The target is 1-deoxy-D-xylulose 5-phosphate reductoisomerase from Pseudomonadota, an enzyme of bacterial isoprenoid synthesis, and the site on it poses a mixed chemical problem. One part is a strand, Y53 to M56, whose backbone can pair with a strand from a partner. Around it lie greasy side chains (L7, I13, V34, V55), a glycine-rich loop (G8 to S12), and charged residues of both signs: D57 and D58 at one end, E63 and R66 on a nearby helix. A binder has to satisfy the strand's backbone, cover the greasy surface, and place its own charges sensibly. Everything said here about structure and binding is computed from models of the two proteins together; none of it has been measured.

Target sequence: MKQLTILGSTGSIGCSTLDVVRHNPDSFSITALVAGKNVDRMVEQCLEFSPRYAVMDDAHSAELLRAKTARAG

The starting binder is a 91-residue miniprotein. Its first strand lies along the target's strand, with Y3, A5 and L7 forming backbone hydrogen bonds to R52, A54 and M56. Its first two helices sit near the target's I13, and its last helix, which carries A88 and K89, runs close to L7 and D57.

Starting binder sequence: SMYFANLKKDKDGTYTLKIYDPNERDENGLKPLKTEKYTKKEVFIVFLAAINDEFYKKAGIDASKANRYIDGEGDLTDKEIDKIIEVAKAQ

Folding the sequences together gives this model.
């Protein structure tokens, strides 16, 4: 089981990487997802992949992510 | 449970990771749990999956070189690391 941190998880490269993880769940586990300001996409990714850490560019985006993830879950 | 955090590039080129308590809040929303400082190399070494060579190609970095660096067997320049981080953040 390989532990992954995905930089730019909400972008095209990040989404392609997550697609591989989705299709190979016994081979990969997500430790952290890291993105800039796309909170809505990060919410979806957190709900699907359950990372240990969800990392944003700033505290405002991190709080918005926390609030939206709490509401959705 | 999941930890929320933010990663900020400091003026001196290091990075500060602030990790927040997942279960507690204060008057500002997120309750600080801990703060860690990282060099640029340490931030990158948190690692990237070798399975997405397109990421390194977009940054102009040979994927084999990047994967060896992540495994602790090679080296990347500060410029190369900066470019990789910038490509990742622009996504």
């Amino acid at each position: 089981m390989k532990q992954l941190t995905i930089l730019g998880s909400t972008g095209s490269i990040g989404c392609s990487t997550l697609d591989v993880v989705r299709h190979n769940p016994d081979s990969f586990s997500i430790t952290a997802l890291v993105a800039g300001k796309n909170v809505d996409r990060m919410v979806e990714q957190c709900l699907e992949f359950s990372p240990r850490y969800a990392v944003m560019d700033d505290a405002h985006s991190a709080e918005l992510l926390r609030a939206k993830t709490a509401r959705a879950g | 449970s999941m930890y929320f955090a933010n990663l900020k590039k400091d003026k001196d080129g290091t990075y500060t990771l602030k990790i927040y308590d997942p279960n507690e809040r204060d008057e500002n929303g997120l309750k600080p749990l801990k703060t860690e400082k990282y060099t640029k190399k340490e931030v990158f070494i948190v690692f990237l999956a070798a399975i997405n060579d397109e990421f390194y190609k977009k940054a102009g970095i040979d994927a084999s070189k990047a994967n060896r660096y992540i495994d602790g067997e090679g080296d990347l320049t500060d410029k190369e690391i900066d470019k990789i981080i910038e490509v990742a953040k622009a996504q």

The first variant carries A5E + F47H + A88D, and it is predicted to diminish binding. In the starting design A5 pairs with A54 and M56 through its backbone and rests on V55, F47 lightly touches T5, and A88 sits against L7. With the three swaps the model no longer settles on a reliable placement, so no new contacts can be read. Putting acidic or polar groups beside greasy residues is a plausible cause, but the swaps come together and none can be singled out. The starting design remains the running best.

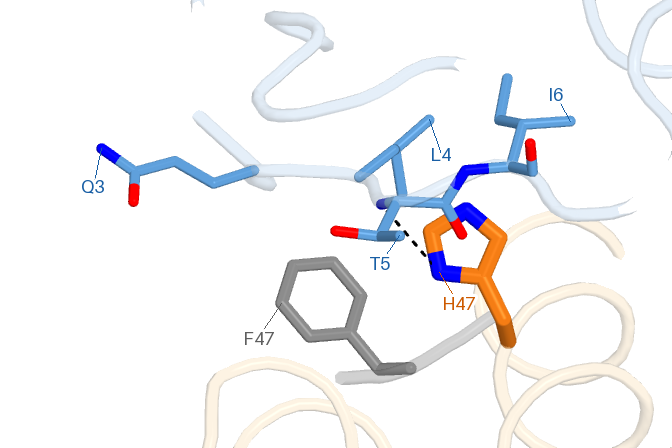
F47H in close-up near Q3, L4, T5 and I6 of the target, with the old side chain gray, the new one orange and the target's residues blue. Only one of the repeated predictions is pictured each time, with dashes for its possible hydrogen bonds; the text counts only contacts that most of the models share.

K40P changes a residue in the first helix, and the variant is predicted to boost binding. Neither the lysine nor the proline has a steady contact with the target. The one recorded difference is elsewhere, where the binder's K89 now rests against D57. That is too little to explain the gain, which stays open. K40P is carried forward.

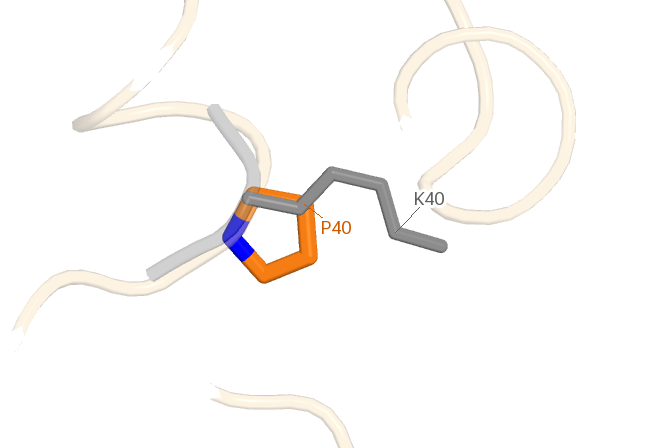
K40P in close-up, at a position with no target residue near enough to be drawn.

L48K lies further along the same helix, and it too is predicted to boost binding. The leucine only grazes T5, and the lysine does the same. Since the contact is as slight after the swap as before, the interface does not account for the improvement. The variant with K48 becomes the running best.

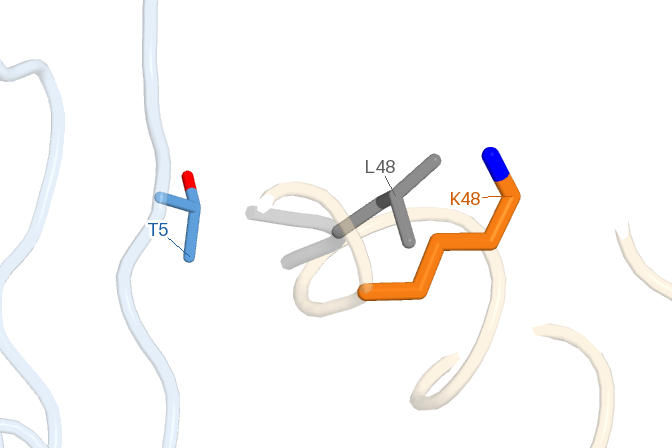
L48K in close-up, with T5 of the target.

Next is A5M, a single swap in the middle of the pairing strand, and it is predicted to diminish binding by a large margin. A5 bonds through its backbone to A54 and M56, while its small side chain lies on V55. With methionine, the model finds no dependable arrangement of the two proteins. The likely reason is size: the longer side chain may not fit where the two strands run so close. The running best keeps A5.

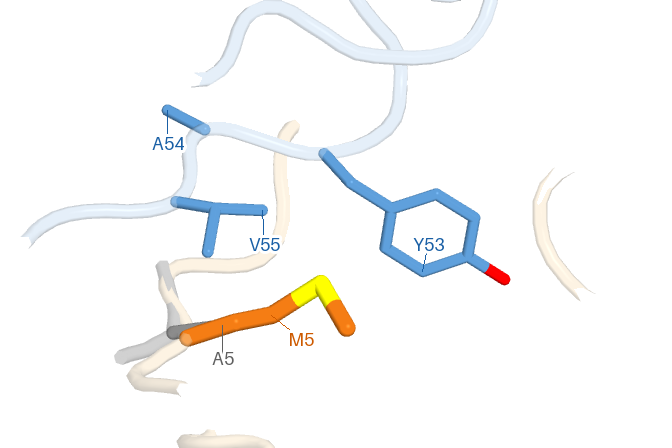
A5M in close-up, with Y53, A54 and V55 of the target.

I85R is in the last helix, and the variant is predicted to diminish binding. I85 makes a light contact with the target's L7, and R85 has no steady contact at all. Some packing appears elsewhere, with Y3 on R52, F4 on A54 and F44 on L7, but K89 loses its contact with D57. A charged arginine is probably a poor replacement for a greasy side chain beside a leucine. I85 stays.

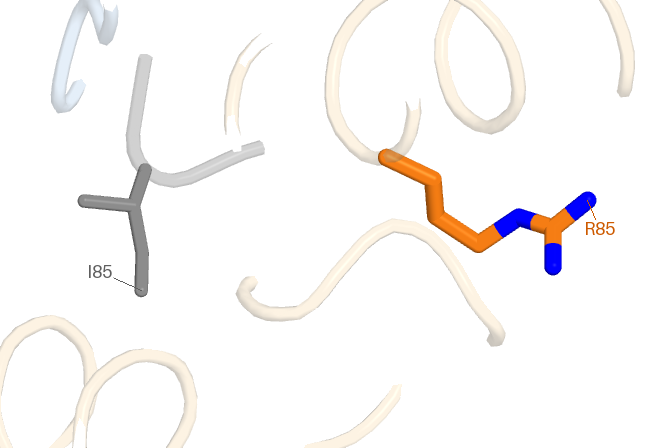
I85R in close-up, with the old binder laid onto the new pose and no target residue near enough to be drawn.

N6R places a positive charge on the first strand, close to the target's acidic D58, and binding is predicted to stay about the same. Asparagine packs against D58, and arginine does likewise. No salt bridge is recorded, which may be why the added charge brings no benefit. F55 gains a contact with L7, without visible effect on the result. The running best is unchanged.

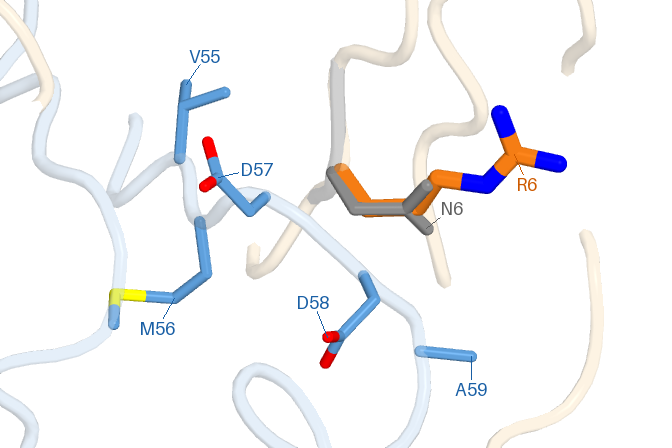
N6R in close-up, with V55, M56, D57, D58 and A59 of the target.

Y3F + K89M joins a swap on the first strand to one on the last helix, and the pair is predicted to boost binding. F3 keeps the backbone bonds to R52 and A54 and the packing on Y53, and now also lies against R52. At position 89 the change is greater. The lysine forms a salt bridge with D57; the methionine gives that up, covers V34, A35, G36 and D57, and gains a backbone hydrogen bond with G36. A greasy side chain plausibly suits V34 and A35 better than a charged one, though the pair does not show how much each swap contributes. Both are carried forward.

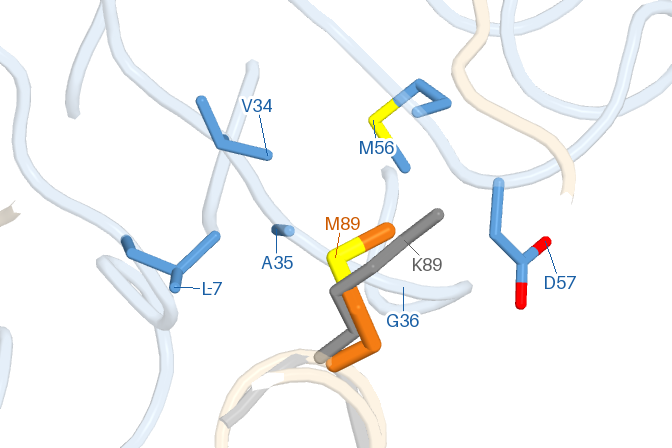
K89M in close-up, with L7, V34, A35, G36, M56 and D57 of the target.

A88I enlarges the neighboring residue, and the variant is predicted to boost binding. Alanine and isoleucine both pack on the target's L7, but isoleucine offers more greasy surface, which is a reasonable explanation. The surroundings shift as well: Y20 reaches A62, A50 reaches T5, and F47 moves from T5 to L7, while M2 leaves A54 and M89 leaves A35. I88 joins the running best.

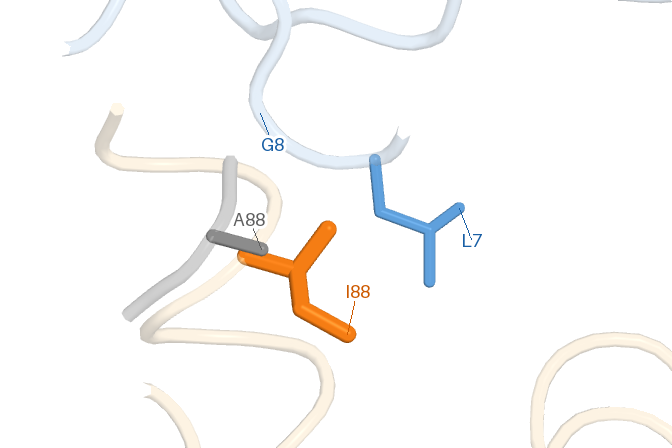
A88I in close-up, with L7 and G8 of the target.

F55I trims an aromatic residue in the second helix, and binding is predicted to hold about level. F55 packs on L7 and I13; I55 only brushes I13. Y20 and A50 also lose contacts, yet M2 regains A54, L17 reaches V55 and F47 returns to T5. These gains may offset the losses. The running best keeps F55.

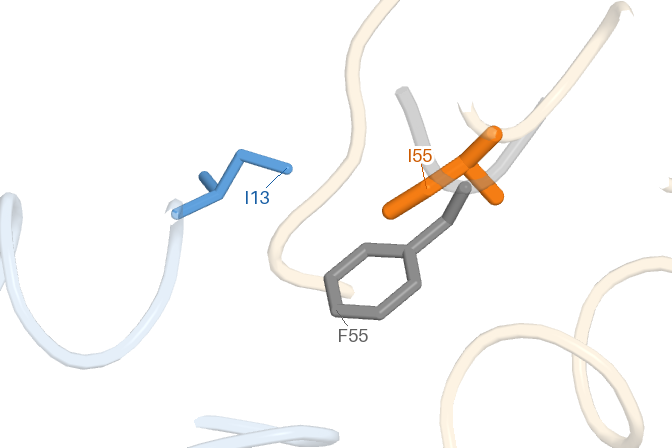
F55I in close-up, with the old binder laid onto the new pose and I13 of the target.

F3Y + E36K + I45K returns position 3 to tyrosine and adds two lysines, and this variant is predicted to boost binding. Y3 keeps everything F3 had: the backbone bonds to R52 and A54, and the packing on R52 and Y53. The binder's residues 36 and 45 have no steady contact with the target before or after. M89 even loses its backbone bond to the target's G36. The contacts therefore do not explain the gain, and it cannot be assigned to any one swap. All three are carried forward.

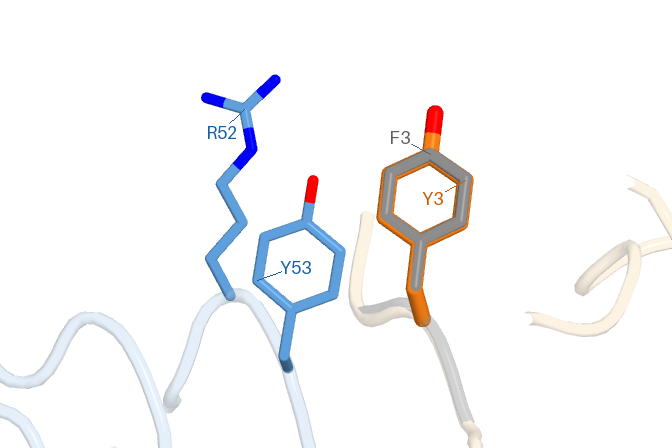
F3Y in close-up, with R52 and Y53 of the target.

A5L + K8A + L17R is predicted to diminish binding. L5 keeps the backbone bonds to A54 and M56 and adds packing on Y53 to that on V55. A8 touches D57 as faintly as K8 does, while R17 loses the light contact L17 has with V55. M89 recovers its bond to G36, but F4 comes away from T69 and I19 from Y53. The bulkier residue at position 5 may be displacing its neighbors, though L17R could also contribute. The running best stands.

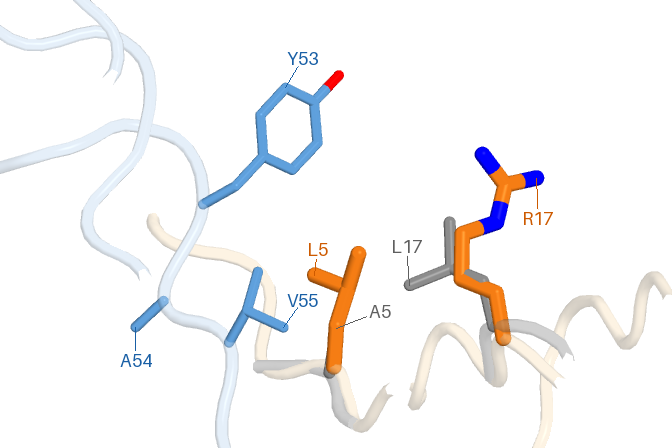
A5L and L17R in close-up, with Y53, A54 and V55 of the target.

K8E + A50P + Q91T touches three separate parts of the binder, and the variant is predicted to leave binding about where it was. E8 packs on D58, an acid beside an acid. P50 only skims L7 and I13, where A50 packs on T5 and L7. T91 lies on G11, giving up Q91's contact with G8 and its backbone bond to T10. M2 and F4 gain A54 and F47 gains V34, while E54 and K58 lose I13 and F55 loses L7. Gains and losses may roughly cancel, and the separate effects stay hidden. None of the three is kept.

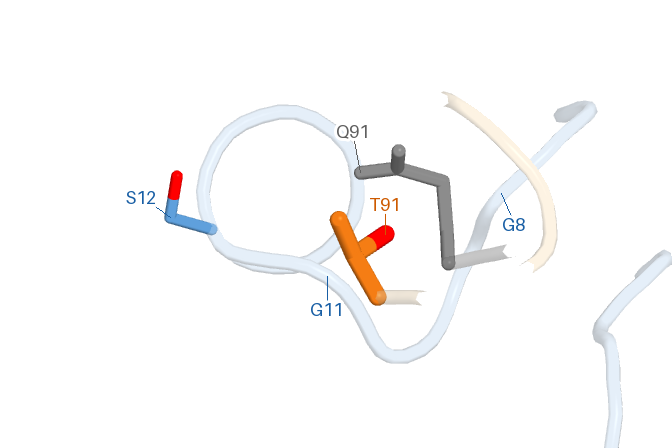
Q91T in close-up, with G8, G11 and S12 of the target.

A5I changes position 5 alone, and it is predicted to diminish binding greatly. The backbone bonds to A54 and M56 survive, and I5 packs on both Y53 and V55. N6 gains a side-chain hydrogen bond to the backbone of M56, M2 reaches T69, and M89 bonds to G36 again. Against that, F4 loses T69, I19 loses Y53 and L30 loses A62. The added bulk probably costs more around it than it earns itself. A5 remains.

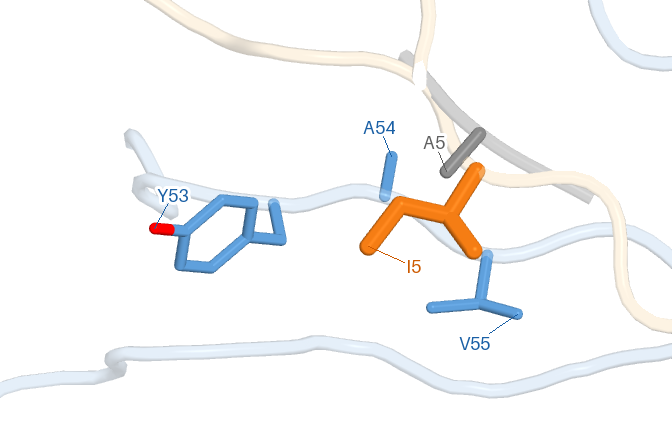
A5I in close-up, with Y53, A54 and V55 of the target.

Y3L + I88M swaps one greasy residue for another at position 88 and removes the aromatic ring at position 3. The pair is predicted to diminish binding severely. Y3 packs on R52 and Y53 while its backbone bonds to R52 and A54, and I88 packs on L7. With both swaps the model gives no trustworthy placement. Loss of the ring beside Y53 may matter, but the pair leaves the cause unresolved. The running best is unchanged.

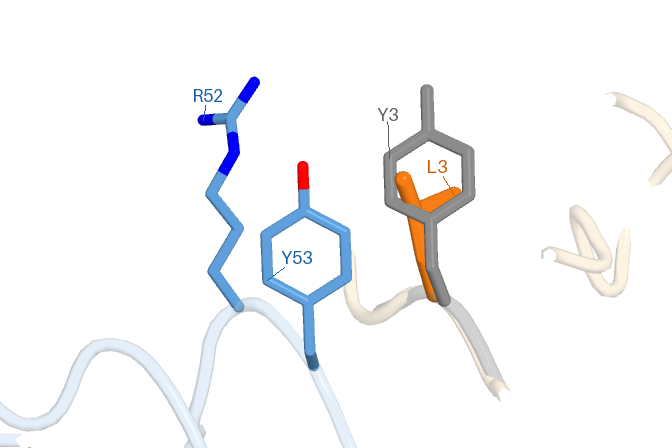
Y3L in close-up, with R52 and Y53 of the target.

F47P alters the first helix, and the variant is predicted to diminish binding. F47 packs on L7; P47 merely touches T17. A50 loses T5 and L7, and N52 loses I13. V43 moves onto L7, M2 onto A54 and L17 onto V55, evidently without making up the difference. The loss of a large aromatic side chain from L7 is the simplest reading. F47 stays.

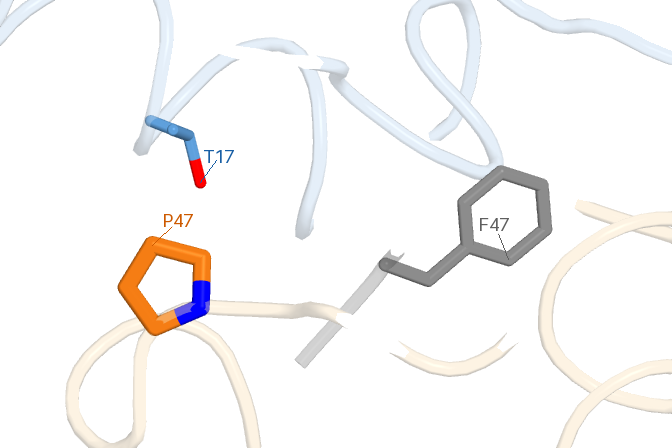
F47P in close-up, with the old binder laid onto the new pose and T17 of the target.

M89K restores the starting lysine at position 89, and it is predicted to diminish binding by a wide margin. M89 packs on V34 and D57. K89 forms a salt bridge with D57 but no longer covers V34. Here greasy contact appears to be worth more than the paired charge. M89 is retained.

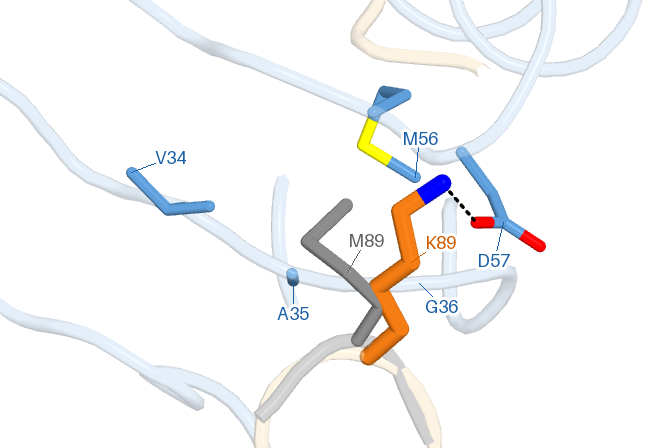
M89K in close-up, with V34, A35, G36, M56 and D57 of the target.

The overall best is therefore the variant that gained F3Y + E36K + I45K. It differs from the starting binder by E36K + K40P + I45K + L48K + A88I + K89M, has its original Y3, and is predicted to bind far better than the start.

Best binder sequence: SMYFANLKKDKDGTYTLKIYDPNERDENGLKPLKTKKYTPKEVFKVFKAAINDEFYKKAGIDASKANRYIDGEGDLTDKEIDKIIEVIMAQ

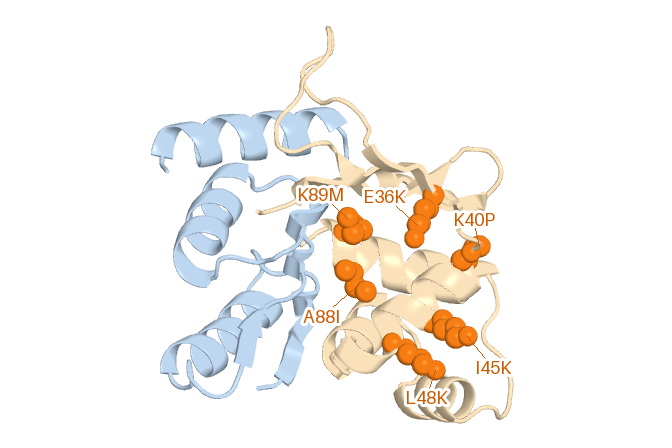
The whole final complex, with the target pale blue, the binder pale orange, and the side chains that differ from the starting design shown as orange spheres.

The predictions favor a binder that pairs its first strand with the target's Y53 to M56 and keeps the side chain at position 5 small. Alanine suits that place: methionine and isoleucine are each strongly disfavored alone, and leucine and glutamate appear only in losing combinations. Keeping the backbone bonds is not enough, since isoleucine keeps them and still fares badly. At position 3 an aromatic residue looks suitable, with tyrosine and phenylalanine making nearly the same contacts; the case against leucine is weaker, because it was swapped together with I88M.

Around L7 and V34 the target favors greasy side chains. Isoleucine at 88 improves on alanine, and methionine at 89 is clearly preferred to lysine despite the nearby D57. Phenylalanine at 47 is better than proline, and arginine at 85 is best avoided. Positions 6 and 55 tolerate the swaps seen here, so a lost contact, or an added charge near an acid, need not change the outcome. Finally, K40P and L48K help for reasons the contacts do not reveal, and E36K and I45K belong to a winning combination whose credit cannot be divided. They are worth keeping in this binder, but they are not rules about the target's surface.